Q: What is the target, and how does the starting design sit on it? These are the sequences.

Target: MGKQVFNIDDLKRIILEGAGEPEGPGVEATTVDLEFQELGYDSLAVLETCTRIEREFGVSLDEEVLGQARTPRVLVDIVNRHLSIGESGMSEPGVHHG

Starting binder: NNFSYSAEFWAVLMKFLKRLAERLQEAVKRLGITTEEELEKEYEKYVEELMEELLKEYPELSEEERRETYKEGEKVKKLILARIKAQ

Structure prediction before any mutation:
């Protein structure tokens, strides 16, 4: 149920569905550290992508989490943490309050 | 930067857009909204309420950032309308 792994291929597929074809190289292993805005995706495209991830993977990505997701790598890490935290009960220290 | 929003504004903007999308989607379901006119009425009410709340949380939001936020909010409205019509 919550045991899925979310990877770059999942993100690539979903962002294509929500935002359409990228004007540049798109989401790839080589672009995971570029900001979505550098890849040509605006805030709406990212919002839509996150909504689709929530539905498909059964996670809840609240507004604070969405604000952190500026790059594909960060978004992938966030989603996998939610999949893991929801199952493992891993404690999350408050050390990243920025 | 002419390329991207600041980290702070990005976070504020994403918060606003998520709240707006949720309020509009809930209104669509609850009120049975099927037309642009009906959606526009709810949008106008919610966007102002949400902007007022946002400015209390982030009082340093600039005029330019407020304008961008409204502009992005309009895109959310259009997306939801397109989904209604595609159903």
């Amino acid at each position: 149920m919550g045991k899925q792994v979310f990877n770059i291929d999942d993100l690539k597929r979903i962002i294509l569905e929500g935002a359409g074809e990228p004007e540049g190289p798109g989401v790839e292993a080589t672009t995971v550290d570029l900001e979505f805005q550098e890849l040509g995706y605006d805030s709406l495209a990212v919002l839509e992508t996150c909504t689709r991830i929530e539905r498909e993977f059964g996670v809840s990505l609240d507004e604070e989490v969405l604000g952190q997701a500026r790059t594909p790598r960060v978004l992938v890490d966030i989603v996998n943490r939610h999949l893991s935290i929801g199952e493992s009960g891993m404690s999350e220290p408050g050390v990243h309050h920025g | 930067n002419n390329f991207s929003y600041s980290a702070e504004f990005w976070a504020v903007l994403m918060k606003f857009l998520k709240r707006l999308a949720e309020r509009l989607q809930e209104a669509v379901k609850r009120l049975g909204i099927t037309t642009e006119e009906e959606l526009e009425k709810e949008y106008e009410k919610y966007v102002e309420e949400l902007m007022e709340e946002l400015l209390k949380e982030y009082p340093e939001l600039s005029e330019e950032e407020r304008r961008e936020t409204y502009k992005e909010g309009e895109k959310v409205k259009k997306l939801i309308l397109a989904r209604i019509k595609a159903q």

A: The target is an acyl carrier protein from Actinomycetes, and the design is an 87-residue minibinder. All structures here are modelled, so every effect on binding is a prediction rather than a measurement.

The binder's first helix lays Trp10 and Met14 against a patch that includes target Ser43 and Val46, while binder Lys18 and Arg19 form salt bridges with target Glu54 and Glu63, respectively. From its third helix, Lys75 pairs with target Asp42, and Arg83 with target Glu48. This design is the reference until a better one replaces it.

Q: Binder Glu72 hydrogen-bonds to target Ser43 and sits near the like charge of target Asp42. If the reference acquires glutamate 72 to phenylalanine, which way does binding move?

A: Sharply downward, by prediction. The ring rests against target Asp42 and Leu44. Elsewhere, binder Trp10 gains contacts, while binder Lys18 loses its salt bridge. A bulky aromatic may suit this polar spot poorly and shift the binder's seating.

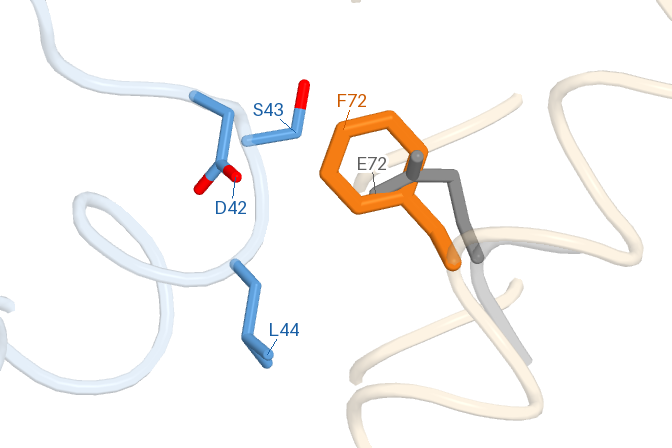
Glutamate 72 to phenylalanine, with the old side chain gray, the new one orange, and target Asp42, Ser43 and Leu44 blue. Dashes in these pictures mark polar contacts in a single prediction; only those that persist from model to model count as bonds in the text.

Q: Binder Ser4 hydrogen-bonds to target Glu35, and binder Lys15 and Arg19 both meet target Glu63. Is complex formation favoured by serine 4 to threonine, lysine 15 to tyrosine and arginine 19 to tyrosine together?

A: It is predicted to be disfavoured. Tyr15 still lies against target Glu63, but the hydrogen bond from position 4 and the salt bridge from 19 disappear. Losing positive charge beside an acidic surface is a plausible cause, though no mutation is isolated.

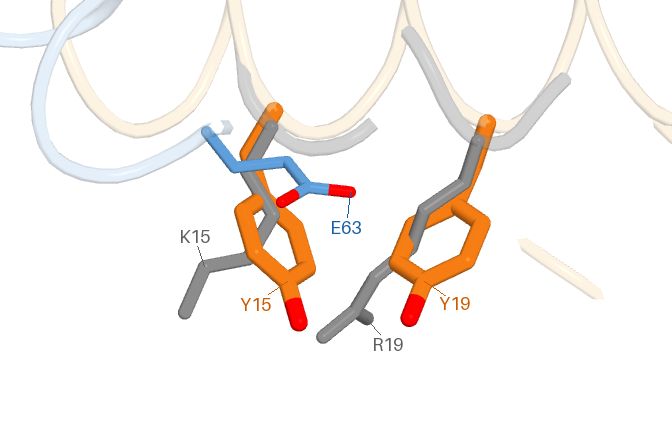
Lysine 15 and arginine 19, each to tyrosine, with target Glu63.

Q: Binder Ser6 and Ala7 touch target Arg70, and binder Trp10 spans target Gln37, Ser43, Val46, Gly67 and Arg70. Would serine 6 to threonine, alanine 7 to proline and tryptophan 10 to histidine hurt the binder's grip?

A: Yes, the predicted grip weakens greatly, and no reliable bound arrangement emerges. Histidine offers less nonpolar surface and proline may alter the start of the helix, but both explanations are conjecture.

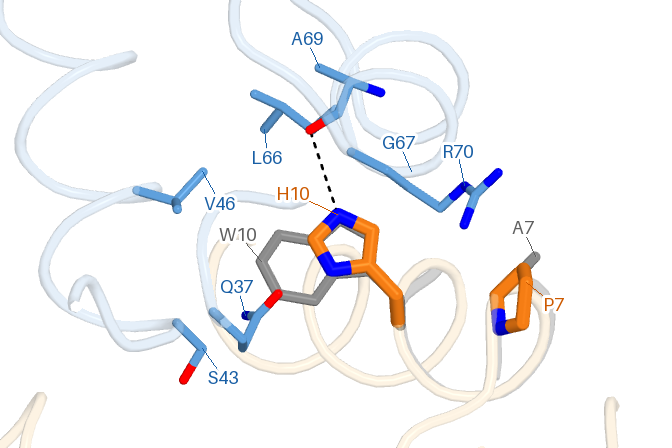
Tryptophan 10 to histidine and alanine 7 to proline, with target residues including Val46, Gly67 and Arg70.

Q: Binder Phe3, in the opening loop, only grazes target Gln37. Is phenylalanine 3 to glutamine predicted to improve on the reference?

A: No, the two are roughly equal, so the reference stays. Glutamine brushes the same residue, suggesting that the ring contributes little.

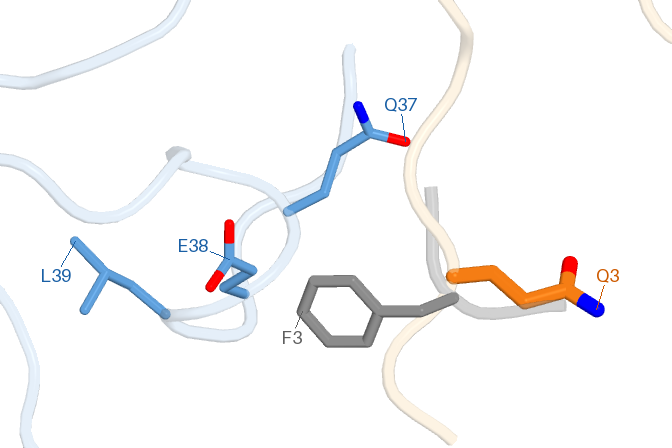
Phenylalanine 3 to glutamine, with target Gln37, Glu38 and Leu39.

Q: Binder Ala21, in the first helix, scarcely reaches target Leu47. Does binding rise after alanine 21 to lysine?

A: Yes, predicted binding rises, and this design becomes the reference. Lys21 lies along target Leu47, forms a salt bridge with target Glu48 and hydrogen-bonds to target Thr51. Its hydrocarbon stem and charged tip seem to match this mixed surface. That apparently outweighs the loss of binder Tyr5's backbone hydrogen bond to target Gln37, and of binder Lys18's links to target Glu54 and Leu61.

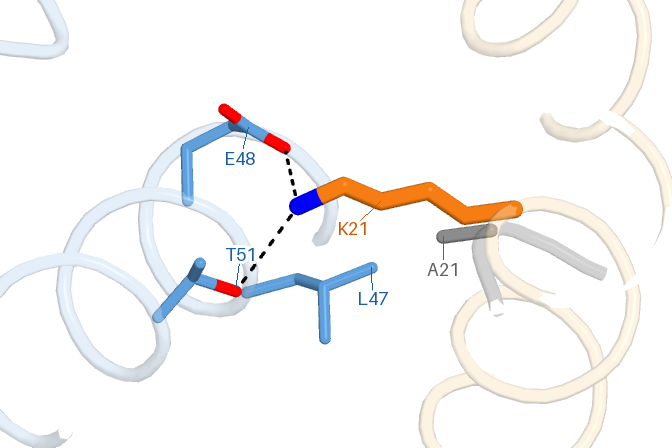
Alanine 21 to lysine, with target Leu47, Glu48 and Thr51.

Q: Binder Lys18 now rests against target Leu47, Glu63 and Leu66. Where would binding go with lysine 18 to glutamate?

A: Far downward, in the model. Glu18 keeps its packing only with target Leu47 and brings a negative charge close to target Glu63. Repulsion probably adds to the cost of the lost packing.

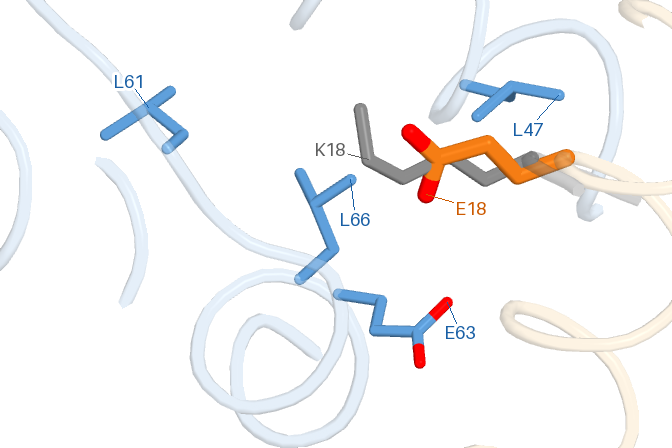
Lysine 18 to glutamate, with target Leu47, Leu61, Glu63 and Leu66.

Q: Binder Glu72 still bonds to target Ser43, near target Asp42. Does glutamate 72 to glutamine favour or disfavour the complex?

A: Neither, by prediction, and the reference stands. Glutamine keeps the hydrogen bond without the charge, and binder Tyr5 regains its bond to target Gln37. The like charges here seem to cost little.

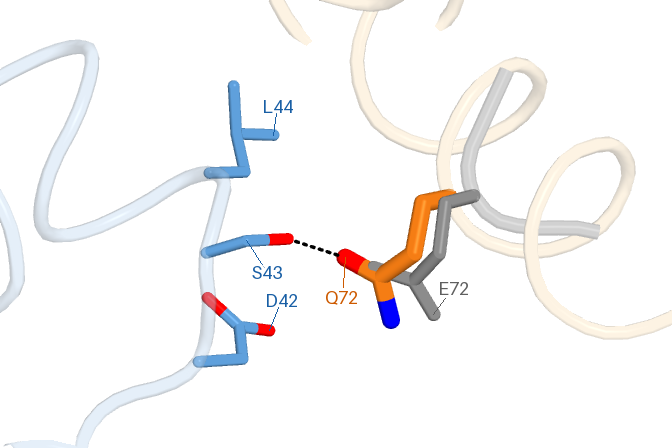
Glutamate 72 to glutamine, with target Asp42, Ser43 and Leu44.

Q: Binder Trp10 and Glu72 retain their starting contacts, while Leu50, in the binder's second helix, has no lasting target contact. Would tryptophan 10 to phenylalanine, leucine 50 to isoleucine and glutamate 72 to glutamine loosen the grip?

A: No, the predicted grip improves, and all three mutations enter the reference. Phe10 sits against target Gly67, Ala69 and Arg70, Gln72 merely skims target Asp42, and binder Lys15 gains a salt bridge with target Glu64. The smaller ring may let the helix settle differently. Glutamine 72 is neutral alone, which points toward the other mutations or the combination, but their shares cannot be separated.

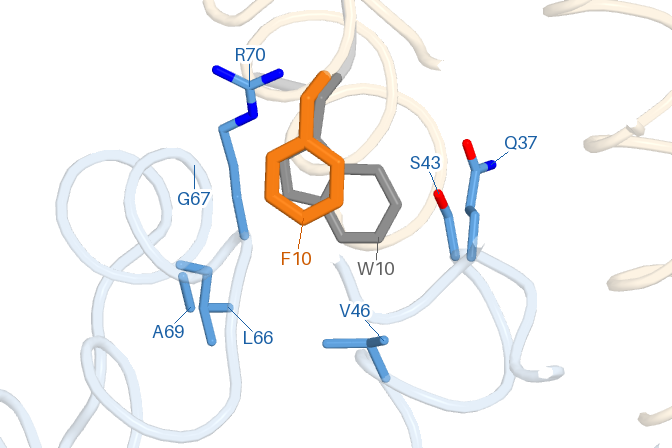
Tryptophan 10 to phenylalanine, with target residues including Gly67, Ala69 and Arg70.

Q: Binder Ser62 lies in a loop without persistent target contact. Is serine 62 to threonine expected to be an improvement?

A: No, it comes out about level and is not kept. Threonine does not engage the target either, which probably explains the result.

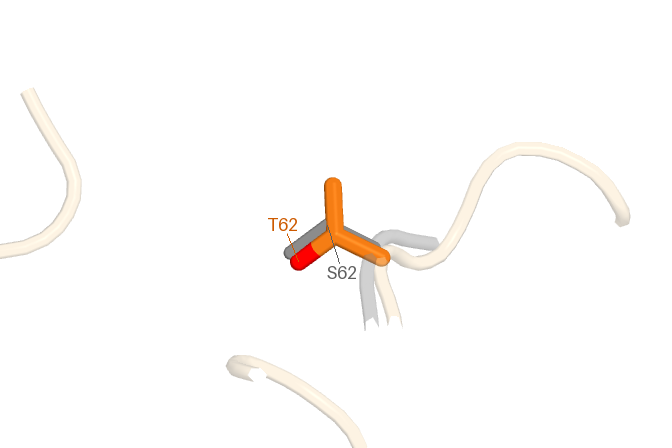
Serine 62 to threonine, with no target residue near enough to draw.

Q: Binder Tyr5 touches target Gln37 and Arg70, Arg19 pairs with target Glu63, and Lys21 meets target Leu47, Glu48 and Thr51. Determine whether binding rises after tyrosine 5 to arginine, arginine 19 to serine and lysine 21 to methionine.

A: No, computed binding falls. Positions 5 and 19 disengage, and Met21 only brushes target Leu44 and Glu48. Binder Lys15 also loses its bridge to target Glu64. The missing charge pairs are a likely cause, though no single mutation can be blamed.

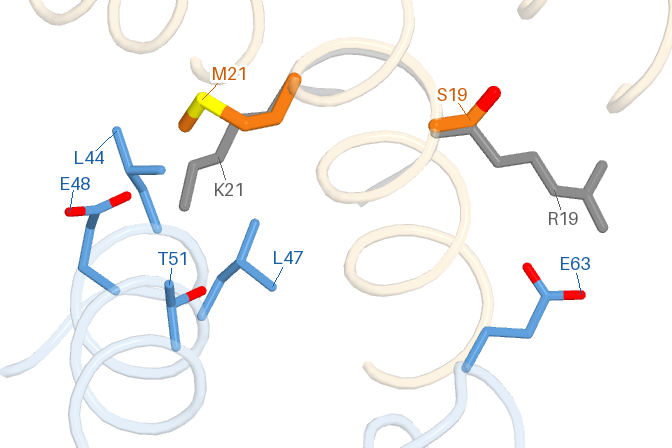
Lysine 21 to methionine and arginine 19 to serine, with target residues including Glu48, Thr51 and Glu63.

Q: Binder Tyr5 and Lys21 keep those partners in the reference, and Phe10 covers target Gly67, Ala69 and Arg70. Which way would binding move with tyrosine 5 to asparagine, phenylalanine 10 to isoleucine and lysine 21 to asparagine?

A: Steeply downward, the prediction says. The binder cannot be placed with confidence, so contacts offer no explanation. Giving up aromatic surface along with lysine's reach and charge may remove too much at once.

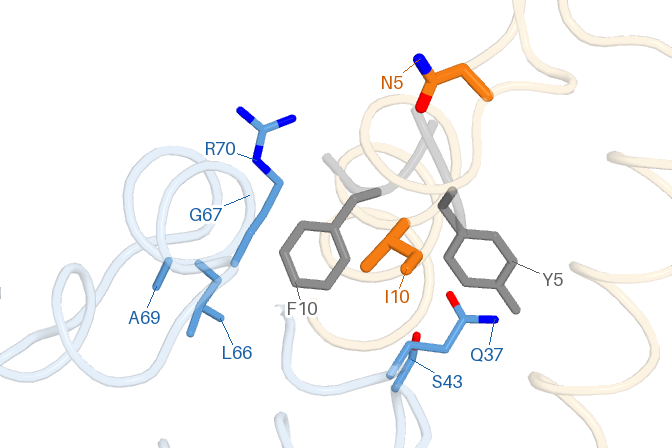
Phenylalanine 10 to isoleucine and tyrosine 5 to asparagine, with target residues including Gln37, Gly67 and Arg70.

Q: Binder Ser4 now grazes target Glu35 and Gln37, Arg19 bridges to target Glu63, and Leu79 leans on target Leu44 and Glu48. Is the complex favoured by serine 4 to threonine, arginine 19 to leucine and leucine 79 to glycine?

A: It is strongly disfavoured in the model. Thr4 behaves much like serine, but Leu19 and Gly79 hold no stable contact. Binder Met14, Lys15 and Lys21 also lose interactions. A lost salt bridge, lost packing and glycine's tendency to loosen helices could all contribute.

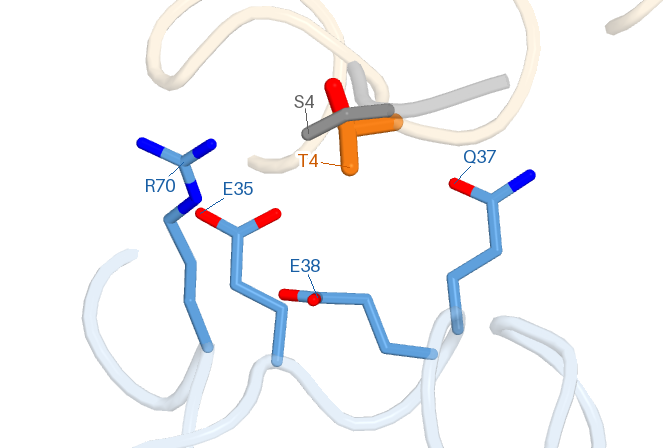
Serine 4 to threonine, with target Glu35, Gln37, Glu38 and Arg70.

Q: Binder Ala7 touches target Arg70, Lys15 meets target Glu63 and Glu64, and Lys18 lies on target Leu47, Glu63 and Leu66. Would alanine 7 to leucine, lysine 15 to glutamate and lysine 18 to leucine hurt the grip?

A: Yes, predicted binding is much weaker, with no trustworthy placement to inspect. One possibility is that removing both lysines and adding an acid sets the helix against the target's glutamates. The added bulk at position 7 may matter too.

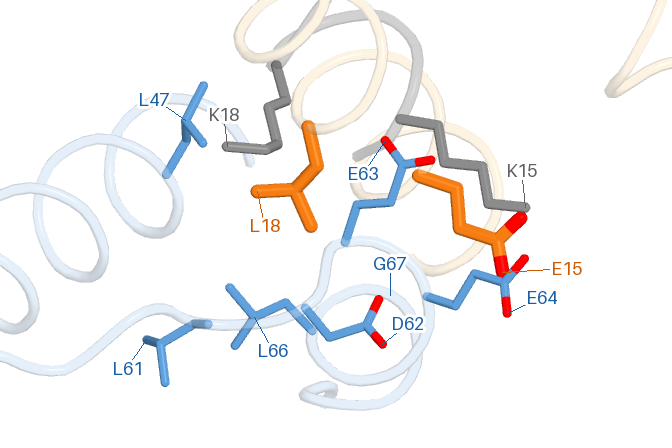
Lysine 18 to leucine and lysine 15 to glutamate, with target residues including Leu47, Glu63 and Glu64.

Q: Binder Leu17 rests on target Ser43, Lys21 engages target Leu47, Glu48 and Thr51, and Leu79 covers target Leu44 and Glu48. Is a design with leucine 17 to glycine, lysine 21 to arginine and leucine 79 to phenylalanine predicted to beat the reference?

A: No, it is a step backward. Arg21 keeps the bridge to target Glu48 but not lysine's other contacts, while Gly17 and Phe79 make only glancing contact. This suggests that preserving charge is not enough when the surrounding packing is lost.

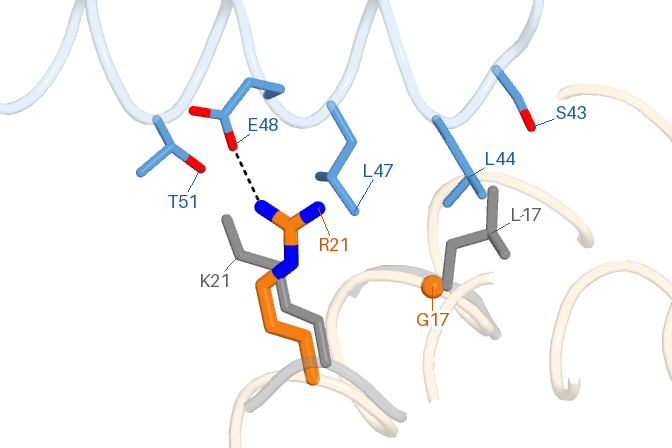
Lysine 21 to arginine and leucine 17 to glycine, with target residues including Ser43, Leu47 and Glu48.

Q: Binder Arg67, in the third helix, has no regular partner on the target. Does binding rise after arginine 67 to glutamate?

A: No, predicted binding stays flat, and the reference is unchanged. Glutamate finds no partner either. Compared with position 18, this suggests that charge reversal matters mainly where it faces the target.

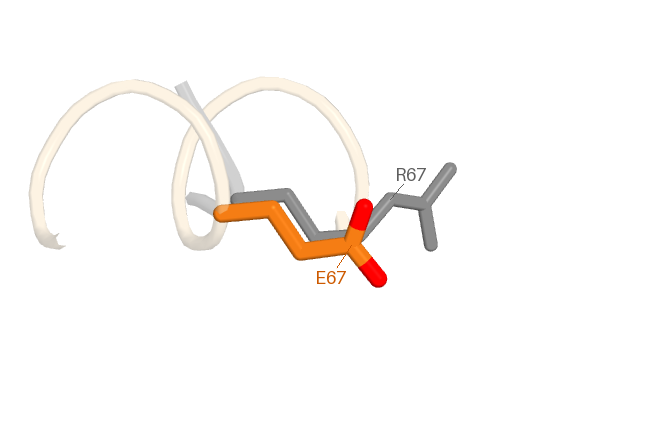
Arginine 67 to glutamate, with no target residue within drawing range.

Q: Binder Val47, in the second helix, also lacks sustained target contact. Suppose the reference acquires valine 47 to arginine: where does binding go?

A: Probably nowhere; the prediction is level, so valine stays. The arginine makes no lasting contact, and extra positive charge seems to add little without an acidic partner.

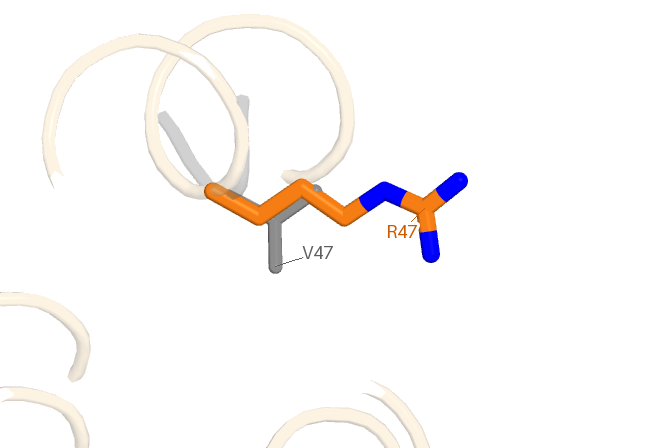
Valine 47 to arginine, with no target residue close enough to show.

Q: Binder Leu13 sits against target Ser43. Is complex formation favoured or disfavoured by leucine 13 to valine?

A: Neither, as modelled, and leucine is retained. The shorter valine hardly reaches target Ser43, while binder Leu17 picks up target Leu44. Either the original contact is minor or the new one compensates.

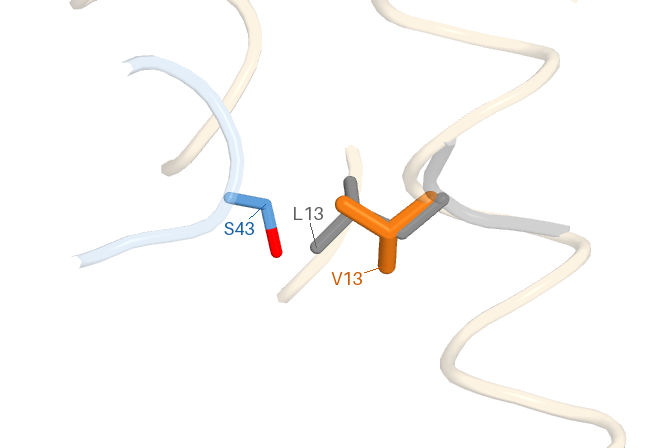
Leucine 13 to valine, with target Ser43.

Q: Binder Lys75 forms a salt bridge with target Asp42. Would lysine 75 to alanine hurt the grip?

A: Yes, it is expected to weaken binding. Alanine loses the bridge and only skims target Leu44. Binder Leu17 again gains contact with that leucine, apparently too little to replace the charge pair.

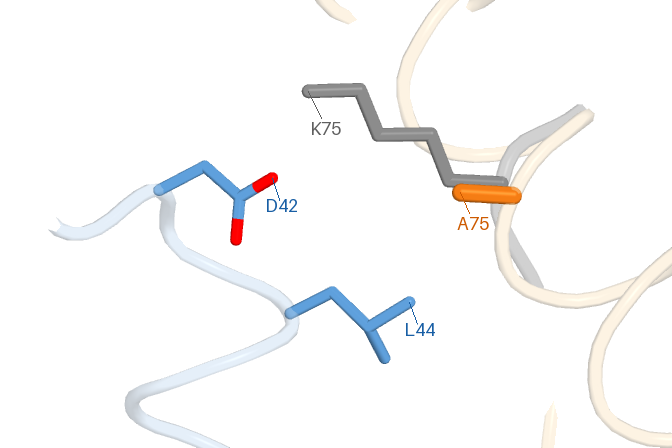
Lysine 75 to alanine, with target Asp42 and Leu44.

Q: Which design is best overall?

A: The one carrying alanine 21 to lysine, tryptophan 10 to phenylalanine, leucine 50 to isoleucine and glutamate 72 to glutamine. It is predicted to bind far better than the start, with a confidently modelled interface.

Final binder: NNFSYSAEFFAVLMKFLKRLKERLQEAVKRLGITTEEELEKEYEKYVEEIMEELLKEYPELSEEERRETYKQGEKVKKLILARIKAQ

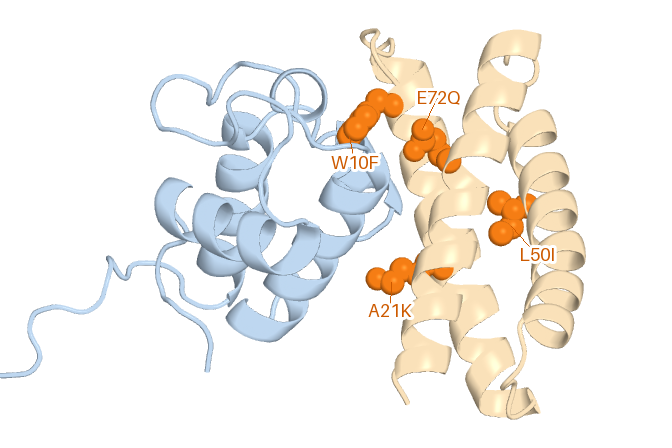
The whole final complex, with the target pale blue, the binder pale orange and side chains that differ from the start as orange spheres.

Q: What does this target want from a binder?

A: The predictions favour a nonpolar centre bordered by well-placed positive charges. Binder Phe10 covers target Gly67, Ala69 and Arg70, binder Met14 lies on target Val46, Leu47 and Leu66, and binder Leu79 meets target Leu44, although none of these is varied alone.

The clearest evidence supports lysine at binder positions 18, 21 and 75, beside target Glu63, Glu48 and Asp42, respectively. At 18 and 21, its long stem supplies packing as well. Binder Lys15, Arg19 and Arg83 add salt bridges whose individual worth is less certain.

The predictions argue against an acid at 18, a bulky aromatic at 72, and combinations that strip charge pairs or replace contacting helical leucines with glycine. Binder positions 3, 13, 47, 62 and 67 tolerate the mutations tried, without a predicted gain.